The target, a PTS EIIA type-2 domain-containing protein: MDITKILNVKNIKLNMVANNKEEVIEELTDLLVADGSIINRDDFIRDVWRREAQGSTGFENHIAIPHGKSSAVSHTTLAIGRTQREIPWESLDGSDIRCIILFAVRLEDQNTTHIRLLTQVSSALADDEIIAKLLKEDDPNNIIELFKEQD

The starting design, a 93-residue minibinder: MSEIEKALKKLDKAAAEEFVKENPDYKKVYKLAKKLYKVAKKHSKNPRILFLTEQMKRRMEKAVKSKDKKEIKVEVILAILDIRELQDELAKQ

Here is the predicted structure of the unmutated complex.
């Protein structure tokens, strides 16, 4: 239930215009700035890149799960984006990325809320049918529905 | 490189090699997760490092014991994320 309290259509952008990793991170960060979850854009982006430097956050099946743990985050949340083209992003299976789940984490939440959100995302990503819908769905409300099944 | 970093690199490499296979050797990865936790207990007082290494050990134990492929996949994904969290924590030092 925690992810469904965080996700709304304002945090989901299925028609991203980004063409590279930098633009993806900026475009998704801007969604979270607009909803008030990120109070310092440049500090948050810097924290995301600091994490990415430790090892790429590309996962499997065209999905990346980048994150920033930052004092610039007022409310722990996430954004879901899908790009129009494949994005070069080092991943576990060598696939280029089309769907991004960006976590914005308050520092005090990293052992509690963040872990709960990661568990819910992991349950969804373990299901091939859910992955297929993440890559094709055009309605942000249906994206939110995919995560309700993990409760 | 610290002993924790050495143990983490071995675990990370084994996880990357095994988890993309059709039939992963989860027991091999679990043994390395246990080693990492033991090394962390010996060499660190950082509660987050201790928490993450214990959690990774438990996730791999579940993956080894489970007969449910979806449950195993969930634990494997969570273990990958724990490795990434631990890398972030060690880089702060």
């Amino acid at each position: 239930m925690d992810i469904t309290k965080i996700l709304n259509v304002k945090n989901i952008k299925l028609n991203m215009v980004a063409n590279n990793k930098e633009e993806v991170i900026e475009e998704l960060t801007d969604l979270l700035v607009a909803d008030g979850s990120i109070i310092n854009r440049d500090d948050f982006i810097r924290d995301v890149w600091r994490r990415e430097a430790q090892g790429s956050t590309g996962f499997e099946n065209h999905i990346a799960i980048p994150h920033g743990k930052s004092s610039a985050v007022s409310h722990t949340t996430l954004a879901i984006g899908r790009t129009q083209r494949e994005i070069p992003w080092e991943s576990l299976d060598g696939s280029d990325i089309r769907c991004i789940i960006l976590f914005a984490v308050r520092l005090e939440d990293q052992n509690t809320t963040h872990i709960r959100l990661l568990t819910q995302v992991s349950s969804a990503l373990a299901d091939d049918e859910i992955i297929a819908k993440l890559l094709k769905e055009d309605d942000p409300n249906n994206i939110i529905e995919l995560f309700k099944e993990q409760d | 490189m610290s002993e924790i970093e050495k143990a983490l690199k071995k675990l990370d490499k084994a996880a990357a090699e095994e988890f993309v296979k059709e039939n992963p050797d989860y027991k091999k990865v679990y043994k390395l997760a246990k080693k990492l936790y033991k090394v962390a207990k010996k060499h660190s007082k950082n509660p987050r490092i201790l928490f993450l290494t214990e959690q990774m050990k438990r996730r791999m134990e579940k993956a080894v014991k489970s007969k449910d492929k979806k449950e195993i996949k969930v634990e494997v994904i969570l273990a990958i994320l724990d490795i990434r969290e631990l890398q972030d924590e060690l880089a702060k030092q």

The site on the target combines hydrophobic residues, including Phe59, Ile65, Leu92, Leu118 and Leu125, with basic Arg50, Arg51 and Lys69 and acidic Glu60, Asp127 and Asp128. Every structure and outcome here is computed, and none is measured. Each variant is made from, and compared with, the best design so far, called the baseline.

## Position 85

What happens on changing glutamate 85 to lysine, in the binder's fourth helix? The replacement is predicted to be deleterious. It reverses a charge, but neither the start nor the variant can be placed reliably on the target, so contacts offer no explanation.

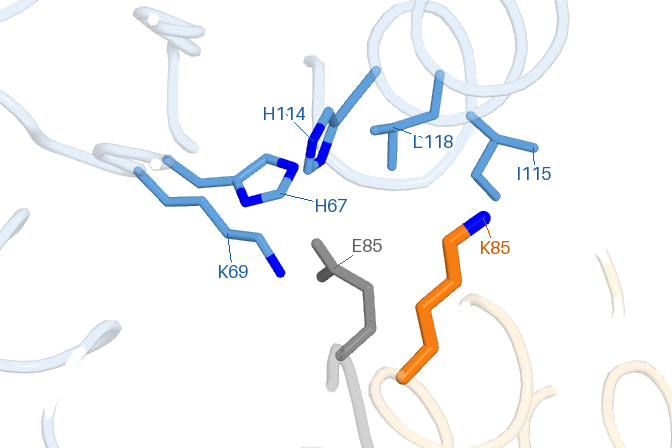
Glutamate 85 (gray) to lysine (orange), with target Lys69, His114 and Leu118 in blue. Only one of the repeated predictions is pictured each time, with dashes for its possible hydrogen bonds; a bond that most other predictions lack is treated as absent in the text.

## Position 84

How does arginine 84 to aspartate, the opposite reversal next door, fare? It underperforms in silico. Again there is no dependable pose to interpret, and the starting design remains the baseline.

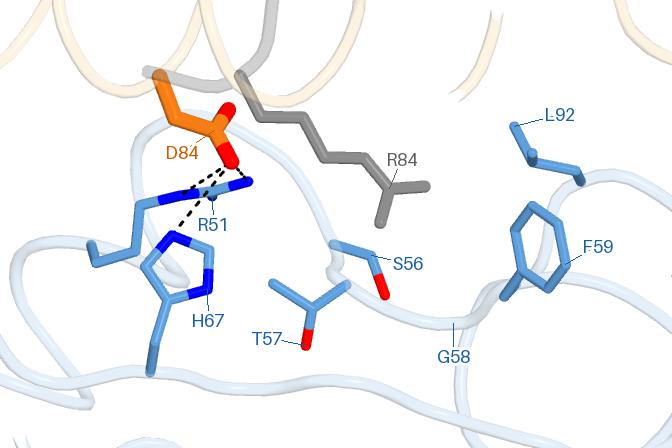
Arginine 84 to aspartate, with target Arg51, Thr57 and Gly58.

## Position 19

What comes of phenylalanine 19 to tyrosine, in the first helix? The modelled interface improves, and this variant becomes the baseline. The binder now takes a defined pose, with its Tyr19 against target Phe59, Glu60 and Leu92 and hydrogen-bonded to Glu60. Tyrosine plausibly suits this mixed patch because it keeps the aromatic ring while adding a hydroxyl.

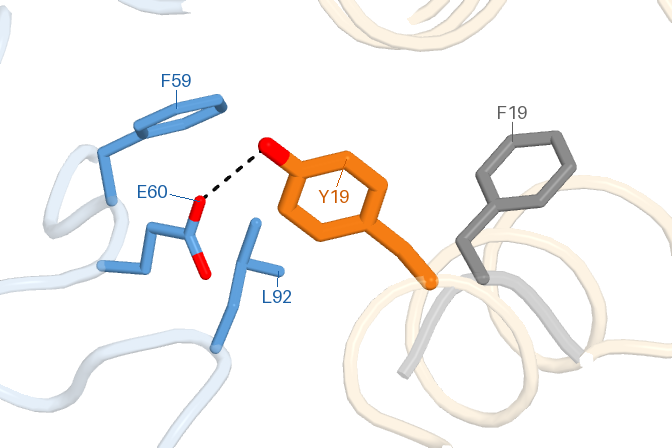
Phenylalanine 19 to tyrosine, with target Phe59, Glu60 and Leu92.

## Positions 70 and 77

What if the fourth helix takes both lysine 70 to phenylalanine and isoleucine 77 to methionine? The pair is expected to hurt badly. In the baseline, binder Lys70 forms a salt bridge with target Asp127, and binder Ile77 nestles against target Phe59, Ser122, Leu125 and Ala126. The variant has no reliable pose. Losing the charge or the compact branched side chain could be responsible, but the two cannot be separated.

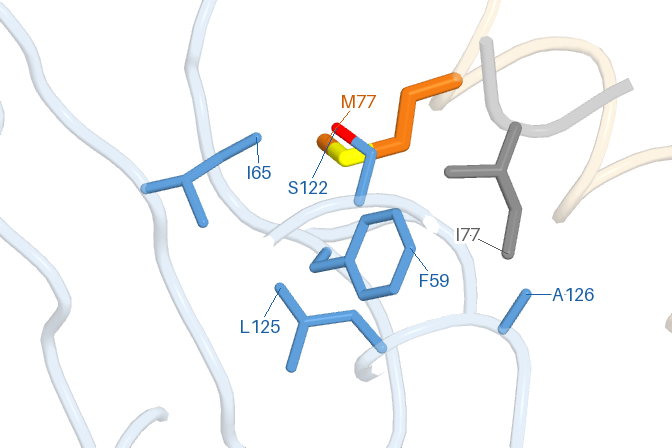
Isoleucine 77 to methionine, with target Phe59, Ser122, Leu125 and Ala126.

## Positions 20 and 88

How does the design respond to valine 20 to phenylalanine, in the first helix, with aspartate 88 to asparagine, in the fourth? Together they are predicted to weaken binding. Binder Val20 touches target Leu92 and Asp93, whereas phenylalanine keeps only Asp93. Binder Asp88 makes salt bridges to target Arg51 and Lys69 and a hydrogen bond to His67, while asparagine merely rests against Arg51 and Gln54. Neutralizing an acid beside basic residues may be costly, though binder Tyr19 also loses its hydrophobic partners.

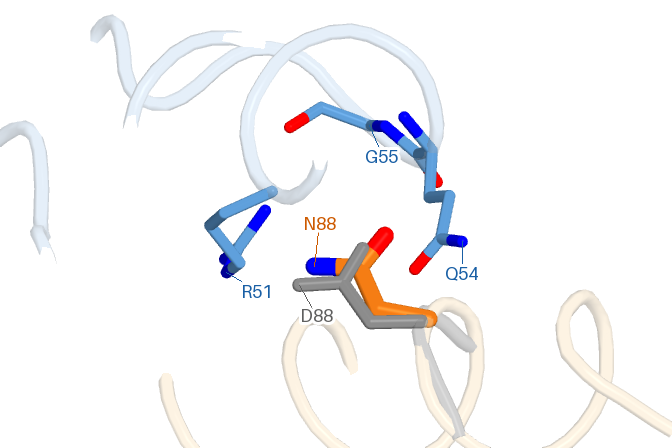
Aspartate 88 to asparagine, with the old binder overlaid on the new pose beside target Arg51 and Gln54.

## Positions 73 and 81

What about lysine 73 to methionine with leucine 81 to tryptophan, both in the fourth helix? The modelled interface deteriorates. Methionine keeps the lysine's contact with target Ala126 but cannot form its salt bridges to Glu60 and Asp128. Tryptophan extends beyond the leucine's partner, target Leu118, to Thr57, Ile65 and His67, while binder Ile77 loses touch with target Leu125 and Ala126. Lost charge pairing or a helix displaced by bulk could outweigh the added contacts.

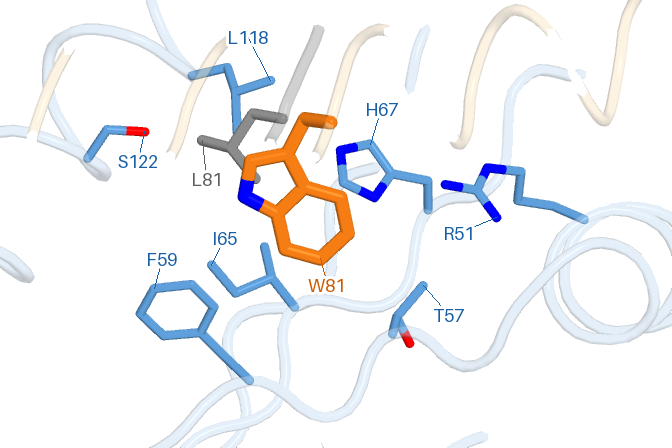
Leucine 81 to tryptophan, with target Thr57, Ile65, His67 and Leu118.

## Positions 80 and 85

What follows from isoleucine 80 to glutamate plus glutamate 85 to lysine, on the same helix? The combination is predicted to be strongly deleterious, and the pose becomes uncertain. In the baseline, binder Ile80 lies against target Leu92, while binder Glu85 pairs with target Lys69, hydrogen-bonds to His114 and touches Leu118. The variant would put a charge against a leucine and a lysine opposite a lysine, and either could explain the result.

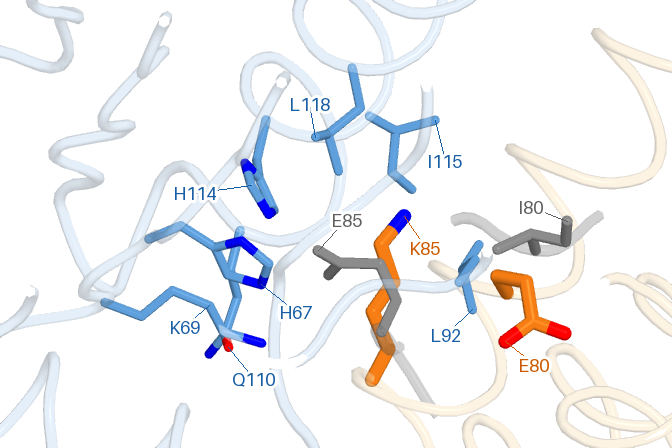
Isoleucine 80 to glutamate and glutamate 85 to lysine, with target Lys69, Leu92 and His114.

## Position 73

What does lysine 73 to leucine do on its own? It is expected to hurt. Leucine cannot replace the salt bridges to target Glu60 and Asp128, and the binder no longer settles into a clear pose. Along with the methionine variant, this suggests that a positive charge is useful here.

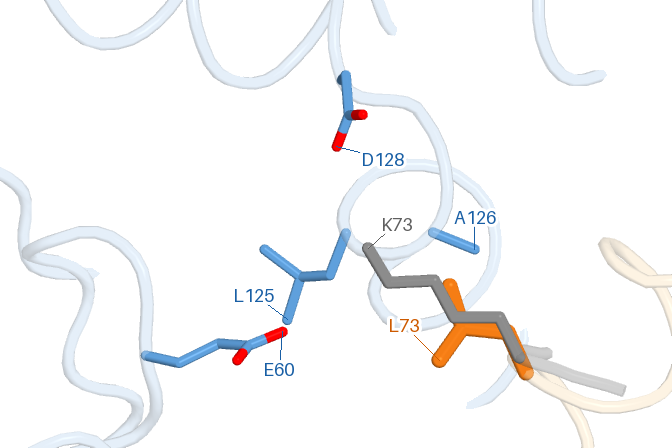
Lysine 73 to leucine, with target Glu60, Ala126 and Asp128.

## Position 88

And aspartate 88 to threonine? This variant underperforms the baseline in silico. Threonine touches and hydrogen-bonds to target Arg51, but the aspartate's salt bridges to Arg51 and Lys69 and its bond to His67 disappear. As with asparagine, a neutral polar group seems a poor substitute for an acid in this basic patch.

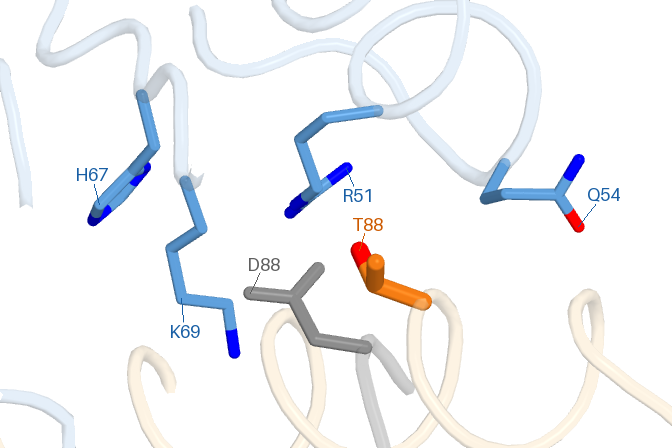
Aspartate 88 to threonine, with target Arg51, His67 and Lys69.

## Positions 84 and 85

Where does arginine 84 to tryptophan with glutamate 85 to aspartate lead? The modelled interface improves greatly, and both replacements enter the baseline. Binder Arg84 hydrogen-bonds to the backbone of target Thr57 and Gly58, but sits near the like charge of Arg51. Tryptophan instead lies against Arg51 and Thr57, with a backbone hydrogen bond to Arg51. Binder Asp85 gives up target Leu118 yet retains the salt bridge to Lys69 and the bond to His114. Trading repulsion for aromatic packing is a plausible cause, although neither replacement is tested alone.

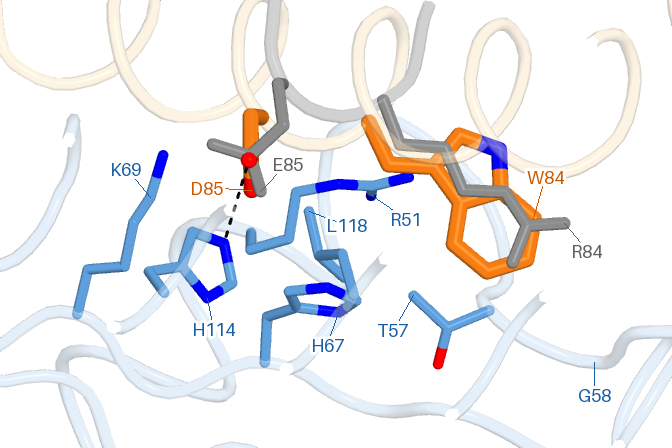
Arginine 84 to tryptophan and glutamate 85 to aspartate, with target Arg51, Thr57, Lys69 and His114.

## Positions 78 and 91

How does the fourth helix take leucine 78 to phenylalanine with alanine 91 to aspartate? The pair is predicted to weaken binding substantially. Phenylalanine keeps the leucine's contacts with target Leu118 and Ser122 and adds Thr119. Aspartate, like alanine, touches target Arg50 and Gln54, and it gains a hydrogen bond to Gln54. These contacts do not account for the decline.

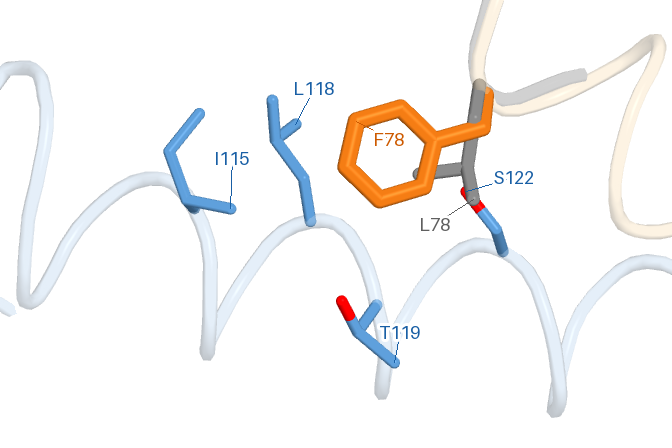
Leucine 78 to phenylalanine, with target Leu118, Thr119 and Ser122.

## Position 81

What is the effect of leucine 81 to histidine? The modelled interface deteriorates sharply. Histidine retains target Leu118 and also reaches Ile65, but burying a polar ring between hydrophobic side chains probably carries a cost. Nearby, binder Asp85 loses its bond to target His114, and binder Gln87 loses packing against target Arg51 and Gln54.

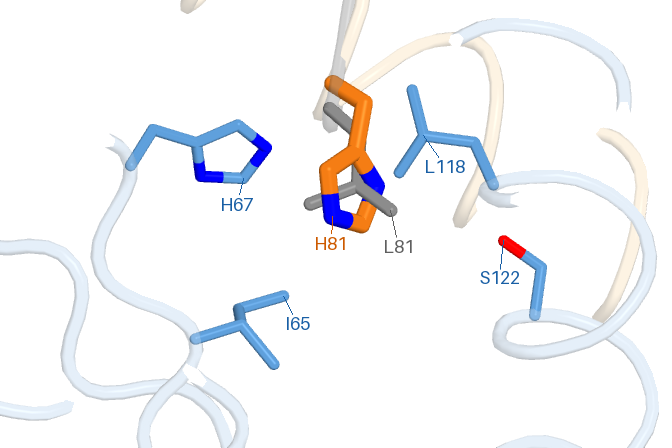
Leucine 81 to histidine, with target Ile65 and Leu118.

## Position 70

What should we expect from lysine 70 to tyrosine? It is predicted to be neutral, so the baseline stays. The lysine currently touches only target Ala126. Tyrosine spreads over target Ser123, Ala126 and Asp127 and hydrogen-bonds to Gln150 and the Ser123 backbone. Extra contacts evidently need not bring a better prediction.

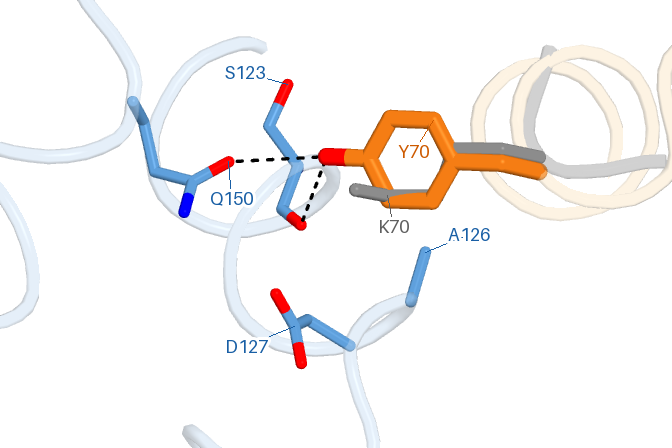
Lysine 70 to tyrosine, with target Ser123, Ala126, Asp127 and Gln150.

## Position 87

How does glutamine 87 to asparagine, late in the fourth helix, compare? It is expected to hurt considerably. Glutamine hydrogen-bonds to target Arg51 and lies against Arg51 and Gln54, whereas asparagine only grazes Gln54. Binder Trp84 also loses its backbone bond to target Arg51. The amide, one methylene shorter, apparently lacks the necessary reach.

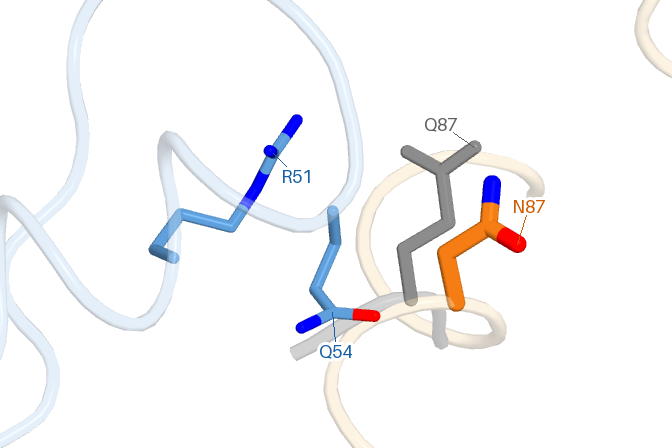
Glutamine 87 to asparagine, with target Arg51 and Gln54.

## Position 48

What happens with arginine 48 to tyrosine, in the third helix? The replacement is predicted to be beneficial and is carried forward. Arginine touches target Gln110 and bonds to Asn111, but lies near positively charged Lys69. Tyrosine rests on Gln110 and Asn111 and hydrogen-bonds to Lys69, likely turning a repulsion into an attraction.

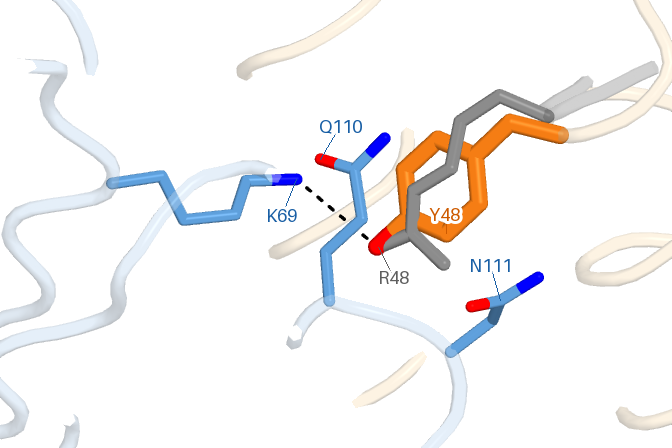
Arginine 48 to tyrosine, with target Lys69, Gln110 and Asn111.

## Position 87 again

What about glutamine 87 to lysine? The variant underperforms in silico. Lysine still touches target Gln54 and bonds to its backbone, but the glutamine's hydrogen bond to target Arg51 gives way to neighboring positive charges. Length alone seems insufficient without a group that complements the arginine.

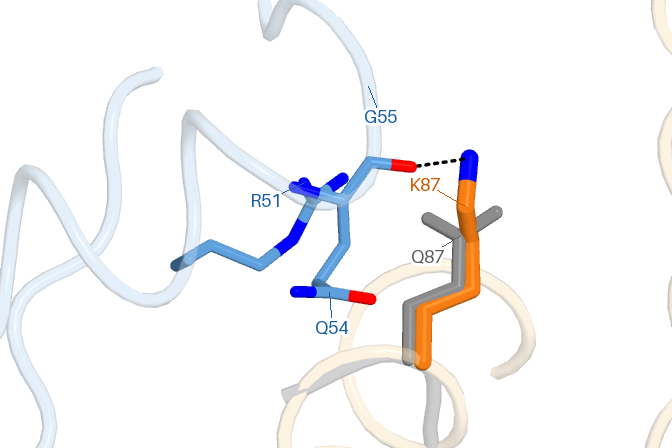
Glutamine 87 to lysine, with target Arg51, Gln54 and Gly55.

## What this target wants

The best design far outperforms the start in silico and has a confidently modelled interface. It carries phenylalanine 19 to tyrosine, arginine 48 to tyrosine, arginine 84 to tryptophan and glutamate 85 to aspartate.

Its sequence: MSEIEKALKKLDKAAAEEYVKENPDYKKVYKLAKKLYKVAKKHSKNPYILFLTEQMKRRMEKAVKSKDKKEIKVEVILAILDIWDLQDELAKQ

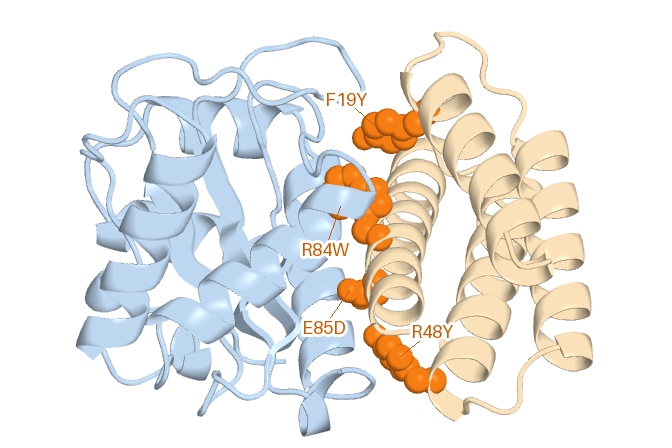
The whole final complex, with the target pale blue, the binder pale orange and side chains that differ from the start as orange spheres.

The binder's fourth helix carries most of the interface. At its center, the predictions favor aliphatic Ile77, Leu78 and Leu81 against the target surface around Phe59, Leu118 and Leu125. Toward the target's basic patch, they favor an aromatic ring at binder position 84, acids at 85 and 88, and glutamine's long neutral amide at 87. At the other end, binder Lys73 complements target Glu60, while binder position 70 accepts lysine or tyrosine. From the other helices, binder Tyr19 and Tyr48 combine ring packing with hydrogen bonds to target Glu60 and Lys69, respectively.

The predictions argue against placing positive charges near target Arg51 and Lys69, neutralizing binder position 73 or 88, shortening 87, or putting a polar ring at 81. Bulky aromatics at binder positions 78 and 81 also look unpromising, though that evidence comes only from paired replacements.